The surface to be covered on the sulfur carrier protein ThiS mixes acidic side chains with small hydrophobic patches and exposed loop backbone. A binder has to pack against the greasy parts while finding partners for the polar groups it takes away from water. The binder here is a nanobody (VHH), numbered sequentially along its chain rather than by an antibody scheme. All structures and binding outcomes are computational predictions, and none has been measured.

Target sequence: MRMTVNGEARDTEVRTLAALWAAETAHLEPPSRRGFAIALNGEVVRAAHWDDTIIDEGDRVEIIRAVAGG

Starting nanobody: QVQLQESGGGLVQAGGSLRLSCAASGNSISNKRMGWYRQAPGKEREFVAAISRSGNTLYADSVKGRFTISRDNAKNTVYLQMNSLKPEDTAVYYCASTFSDYWGQGTQVTVSS

Backbone model:
């Protein structure tokens, strides 16, 4: 399926935001959901819902590292 | 404002089947991810099933192979077909969008042994 992550095209087989986040952060050590925010098509998705949020063809996902103070 | 109304709950013997409906009014749900959640007394609400805009589905492990989520966008309605019901499926079932502020009022499902 084709979609975008942080404005860049992806062709992926992952099915959920949780799986997408894990794939996009696999290089970090140790990755934790704490300190990240995800928006799907312009709407923030709480970390508790990442596991049950399905990704569709053409979705726009923004994954950002949250910083202190915000 | 979107309103969601669940129906189709009831009392059923173990091994039986029920079909839940979630009728939406006030706004179209055709572009929304929809899901079913359930809450048993004294427990936290848990995920049951979800369906995407394009019809892709996701199920909790405890219901895979027994429950089927579907949608009818022309009727603005989501369904949950529940087969092979077990006493542990007893709960109030809610439909909702997966990131929405909109929840139905719930429908009671009681499965007797």
């Amino acid at each position: 399926m084709r979609m975008t992550v942080n404005g860049e095209a992806r062709d992926t087989e992952v099915r959920t935001l949780a799986a997408l986040w894990a794939a996009e952060t696999a290089h970090l050590e140790p990755p934790s959901r704490r300190g990240f925010a995800i928006a799907l098509n312009g709407e923030v998705v709480r970390a508790a819902h990442w596991d049950d949020t399905i990704i569709d063809e053409g979705d726009r996902v923004e994954i950002i590292r949250a910083v202190a103070g915000g | 404002q979107v309103q969601l109304q669940e129906s189709g709950g009831g009392l059923v013997q173990a091994g039986g089947s029920l079909r839940l409906s979630c009728a939406a009014s006030g706004n179209s749900i055709s572009n929304k991810r929809m899901g079913w959640y359930r809450q048993a007394p004294g427990k936290e609400r848990e995920f049951v099933a979800a369906i995407s805009r394009s019809g892709n589905t996701l199920y909790a492990d405890s219901v895979k192979g027994r429950f089927t989520i579907s949608r009818d966008n022309a009727k603005n309605t989501v369904y949950l077909q529940m087969n092979s019901l077990k006493p542990e499926d007893t709960a109030v079932y809610y439909c909702a969008s997966t990131f929405s502020d909109y929840w139905g009022q719930g429908t009671q499902v009681t499965v007797s042994s």

In the starting model, the nanobody's CDR2 lies along target I54 and D56, while R33 of CDR1 reaches target D56 and D59. Framework residues Y37 and F47 meet target D52, and CDR3 rests near target L40, E43 and V45. Each candidate carries mutations in the nanobody and is compared with the baseline, the best design up to that point.

L58V shortens a CDR2 leucine that packs against target T16, D52 and I54. Predicted binding is weaker, and the complex cannot be modelled with confidence. Valine is still hydrophobic, but probably lacks the reach to span this patch.

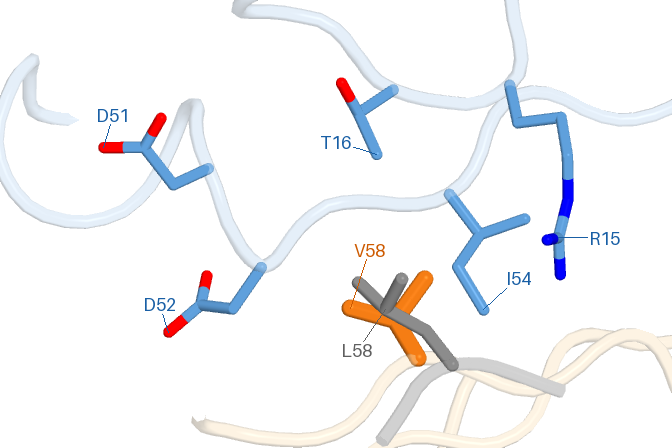
L58V with target T16, D52 and I54, showing the old side chain in gray, the new one in orange and target residues in blue. Only one of the repeated predictions is pictured each time, with dashes for its possible hydrogen bonds; the description keeps to bonds found in a majority of the models.

I51L alters a CDR2 residue that only grazes target I54. The swap is predicted to be tolerated, with no real gain, so the baseline stands. Leucine makes the same marginal contact, which suggests that the interface hardly distinguishes the two isomers.

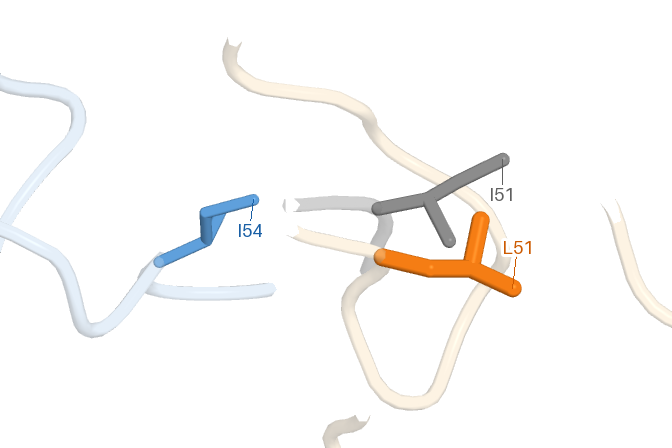
I51L beside target I54.

L58P puts proline in place of the leucine lying on target T16, D52 and I54. Predicted affinity falls sharply, and no reliable binding geometry emerges. Proline likely gives up much of the packing and may also distort the backbone.

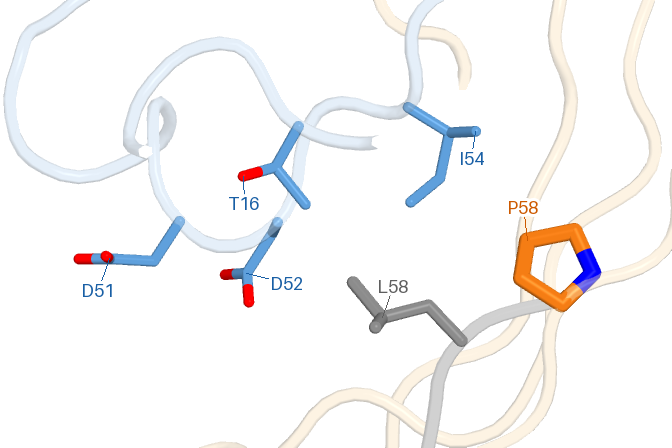
L58P near target T16, D52 and I54.

L58S offers the same target patch a small hydroxyl side chain instead of leucine. The result is a large predicted loss, again with an uncertain pose. Together, the mutations at this position suggest a need for both hydrophobicity and length.

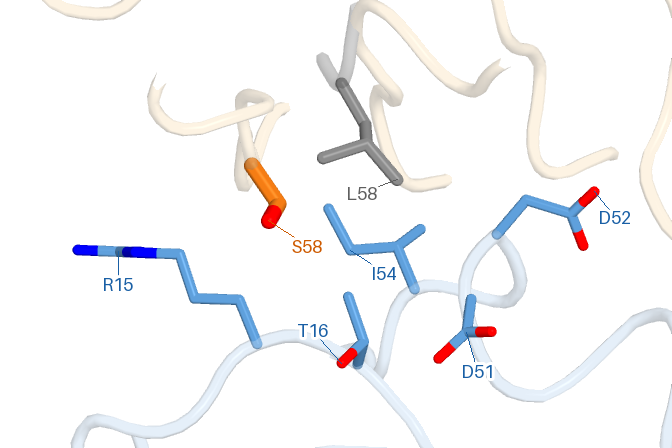
L58S with target R15, T16, D52 and I54.

S52D replaces a CDR2 serine that packs on target I54 and hydrogen bonds to target D56. This candidate underperforms badly in silico and has no dependable pose. A plausible cause is that a small hydrogen bond donor becomes a carboxylate facing another carboxylate.

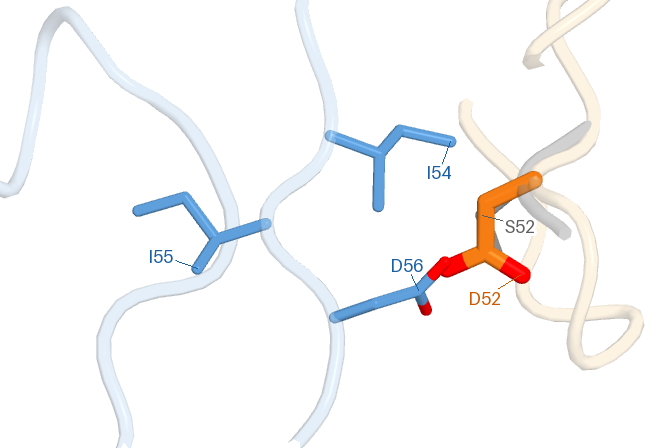
S52D laid onto the earlier design's pose, with target I54, I55 and D56.

I51W+S52Y brings aromatic rings to two CDR2 positions, one that brushes target I54 and one that contacts both I54 and D56. The pair is predicted to be severely damaging, and the nanobody's placement becomes uncertain. Crowding is a reasonable guess, though neither mutation can be blamed individually.

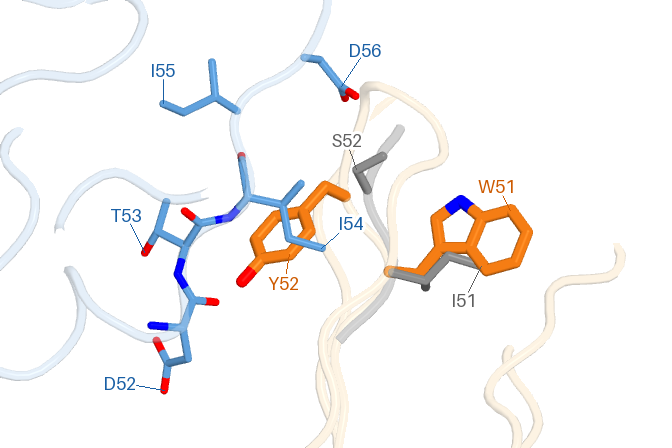
I51W+S52Y laid onto the earlier design's pose, near target I54, I55 and D56.

F99I changes a CDR3 phenylalanine that rests on target L40, E43 and V45. Predicted affinity rises, and this candidate becomes the baseline. Isoleucine keeps target E43 and V45 but leaves L40, while nanobody Y37 now packs on target H49. The smaller side chain may let the neighboring surface settle closer to the target.

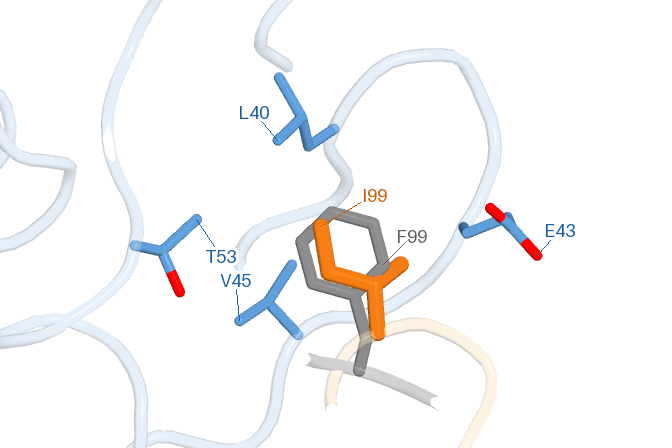
F99I with target L40, E43 and V45.

T98Y enlarges the adjacent CDR3 residue, a threonine that packs on target H49. It outperforms the baseline in silico and is carried forward alongside F99I. Tyrosine packs on target H49 and D52 and hydrogen bonds to the D52 backbone. Hydrogen bonds also appear from nanobody Y37 to target H49 and from nanobody S100 to target E43, so the benefit may come from a better fit across this region.

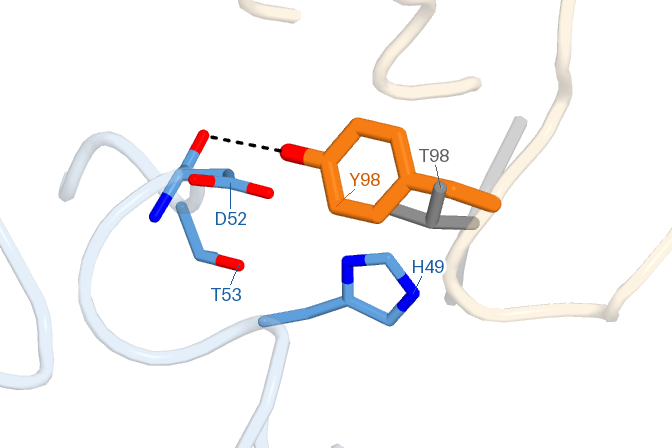
T98Y beside target H49, D52 and T53.

Y98P exchanges that tyrosine, with its contacts to target H49 and D52, for proline. Predicted binding is essentially unchanged, and the baseline keeps tyrosine. Proline touches only target H49, so the hydrogen bond to D52 appears dispensable. Its rigid ring may compensate by shaping the loop, but the contacts alone do not explain the tie.

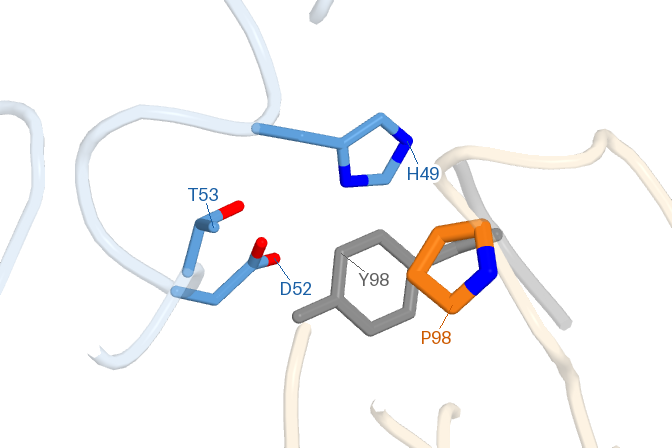
Y98P beside target H49, D52 and T53.

S54Q lengthens a CDR2 serine that hydrogen bonds to target D56 through both backbone and side chain. The mutation is predicted to be advantageous and joins the baseline. The backbone bond survives, while glutamine packs on target D56 and E57 and hydrogen bonds to the E57 backbone. Its longer, neutral arm seems to extend the interface along the acidic loop.

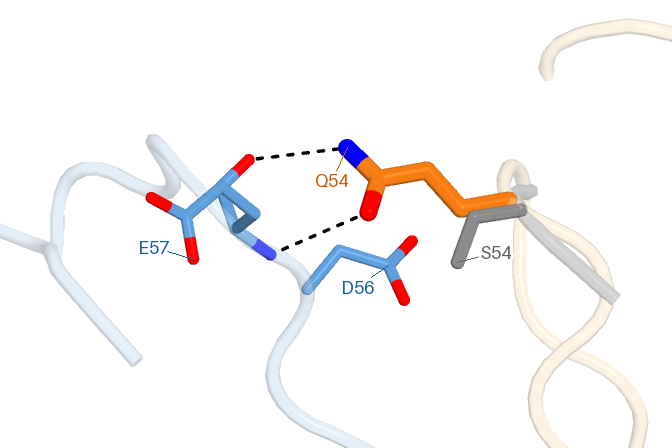
S54Q with target D56 and E57.

R33I+Y98L makes two positions aliphatic. In the baseline, nanobody R33 packs on target L40, hydrogen bonds to the I54 backbone and forms salt bridges with D56 and D59, while nanobody Y98 contacts target H49, T53 and the D52 backbone. Predicted binding is much weaker. The isoleucine only skims target L40, T53 and I54, and the leucine packs on D52 with a backbone hydrogen bond to H49. Nanobody Y37 also loses its hold on target H49. Lost polar contacts may contribute, but the two mutations' effects cannot be separated.

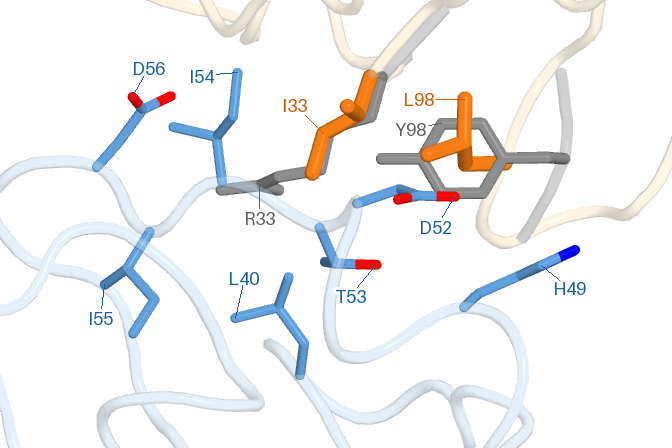
R33I+Y98L with target L40, H49, D52, I54 and D56.

R33D+N56K reverses the charge of that same arginine, the partner of target D56 and D59, and replaces a CDR2 asparagine that hydrogen bonds to target D56. The outcome is a predicted gain, and both mutations enter the baseline. Nanobody K56 packs on target I54 and hydrogen bonds to the I55 backbone. Nanobody R53 picks up a hydrogen bond to the target I54 backbone, plus packing and a salt bridge with D56 that the preceding baseline lacks. Nanobody D33 itself sits close to the like charge of target D56, which looks unfavorable. R53 may be taking over the role of R33, but neither mutation can be credited alone.

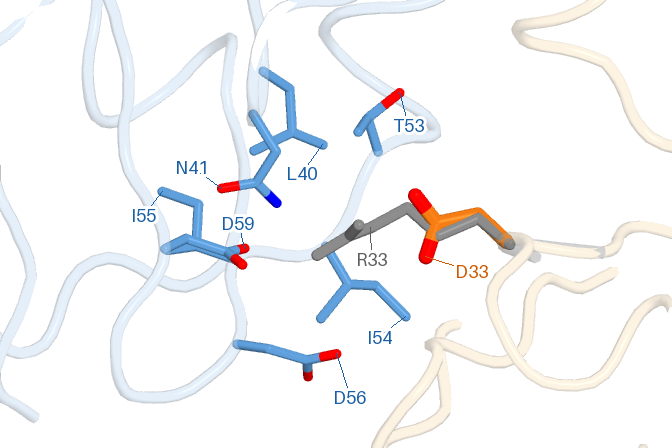
The R33D mutation with target L40, I54, D56 and D59.

R53L substitutes leucine for the CDR2 arginine that now bonds to the target I54 backbone and forms salt bridges with D56 and D59. Predicted affinity drops steeply, with no convincing pose. A hydrocarbon side chain presumably leaves those carboxylates without a partner.

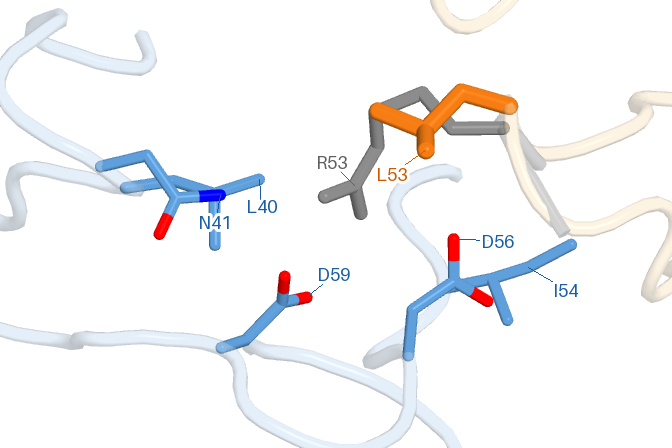
R53L laid onto the earlier design's pose, near target I54, D56 and D59.

Y98T restores the original threonine where tyrosine contacts target H49 and D52. The reversion underperforms in silico. Threonine touches only target H49, and the hydrogen bonds from nanobody R53 to target I54 and from nanobody S100 to target E43 disappear. Since proline is tolerated with the same lone partner, side-chain shape or loop conformation may matter more than contact with D52.

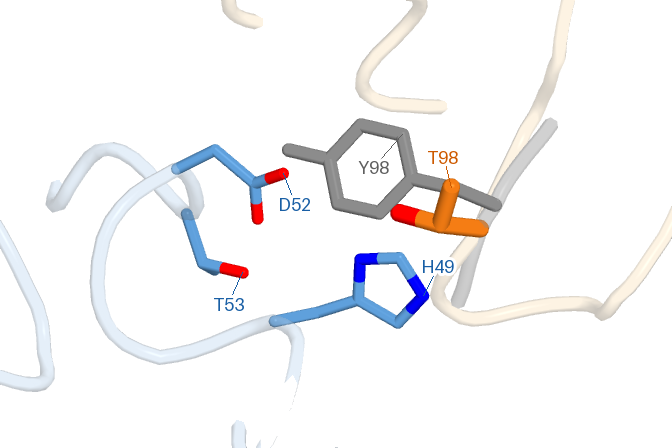
Y98T with target H49, D52 and T53.

R53N puts a short, neutral amide in place of the arginine that engages target I54, D56 and D59. A large predicted loss follows. Asparagine scarcely reaches target D56, and nanobody Q54 loses its backbone bond to D56 and its packing on E57. A new salt bridge from nanobody K56 to target D56 does not make up the difference. Polarity without arginine's length and charge appears insufficient.

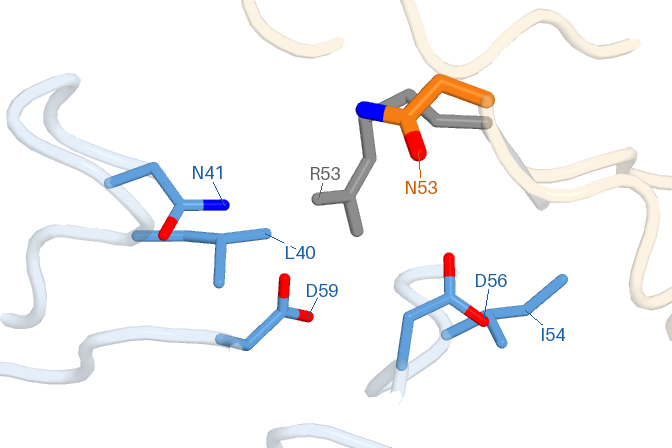
R53N near target I54, D56 and D59.

D101W replaces a CDR3 aspartate that forms a salt bridge with target R46. Predicted binding is far weaker. Tryptophan packs on target R46 but cannot balance its charge. Contacts also fade in CDR2, between nanobody R53 and target I54 and D56 and between nanobody L58 and target T16, hinting that the whole binder shifts.

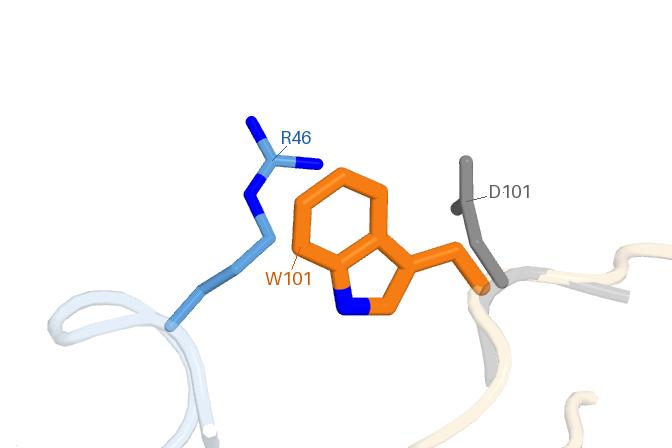
D101W beside target R46.

R53G removes the side chain that pairs with target D56 and D59. It is predicted to be highly damaging, and the model offers no trustworthy pose. As with leucine and asparagine, the missing positive charge is the likely cause, perhaps compounded by a more flexible loop.

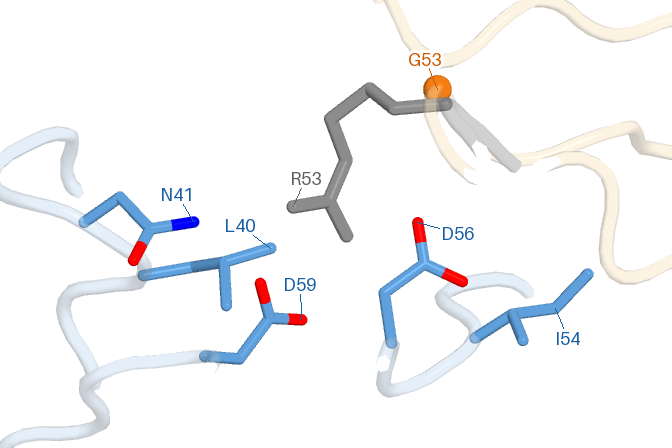
R53G laid onto the earlier design's pose, with target I54, D56 and D59.

K56I+Y98R changes the lysine that contacts target I54 and the I55 backbone, together with the tyrosine on target H49 and D52. Predicted affinity falls a long way, and the binding mode is unresolved. Isoleucine cannot supply lysine's side-chain hydrogen bond and arginine may fit poorly near target H49, but either or both could be responsible.

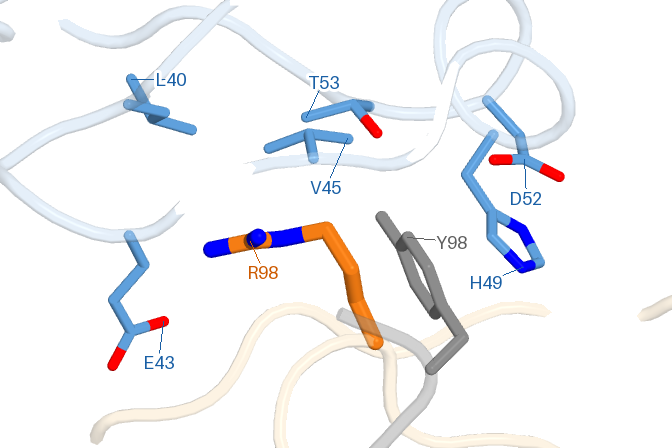
The Y98R mutation near target H49, D52 and T53.

The best design overall is R33D+S54Q+N56K+T98Y+F99I. Its interface is confidently modelled, and its predicted binding is far stronger than that of the starting nanobody.

Final sequence: QVQLQESGGGLVQAGGSLRLSCAASGNSISNKDMGWYRQAPGKEREFVAAISRQGKTLYADSVKGRFTISRDNAKNTVYLQMNSLKPEDTAVYYCASYISDYWGQGTQVTVSS

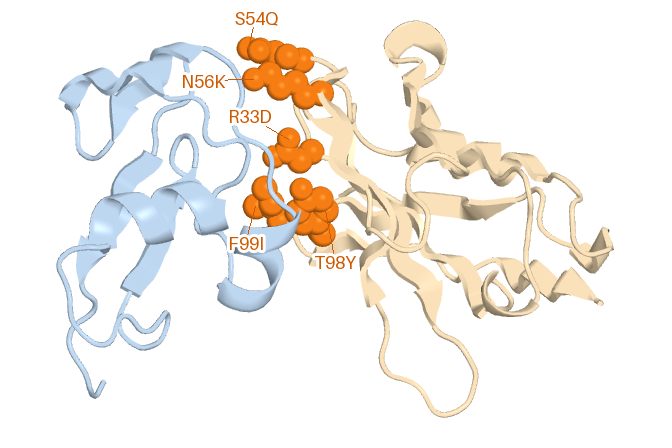
The final complex, with the target in pale blue, the nanobody in pale orange and the side chains that differ from the start as orange spheres.

The predictions favor a binder that meets this target's acidic loop with a long cation and hydrogen bond donors. On the nanobody, that means arginine at 53 for target D56 and D59, a small serine at 52 and glutamine at 54 reaching to target E57. Lysine at 56 and aspartate at 33 are supported only as a pair. Leucine is preferred at 58, covering target T16, D52 and I54, with framework Y37 and F47 also lying against target D52.

In CDR3, the predictions favor tyrosine or proline at 98 against target H49, isoleucine over phenylalanine at 99 against target E43 and V45, and aspartate at 101 opposite target R46. They argue against removing the charge at 53, shortening 58, placing an acid at 52, crowding 51 and 52 together with aromatics, or trading the salt bridge at 101 for bulk.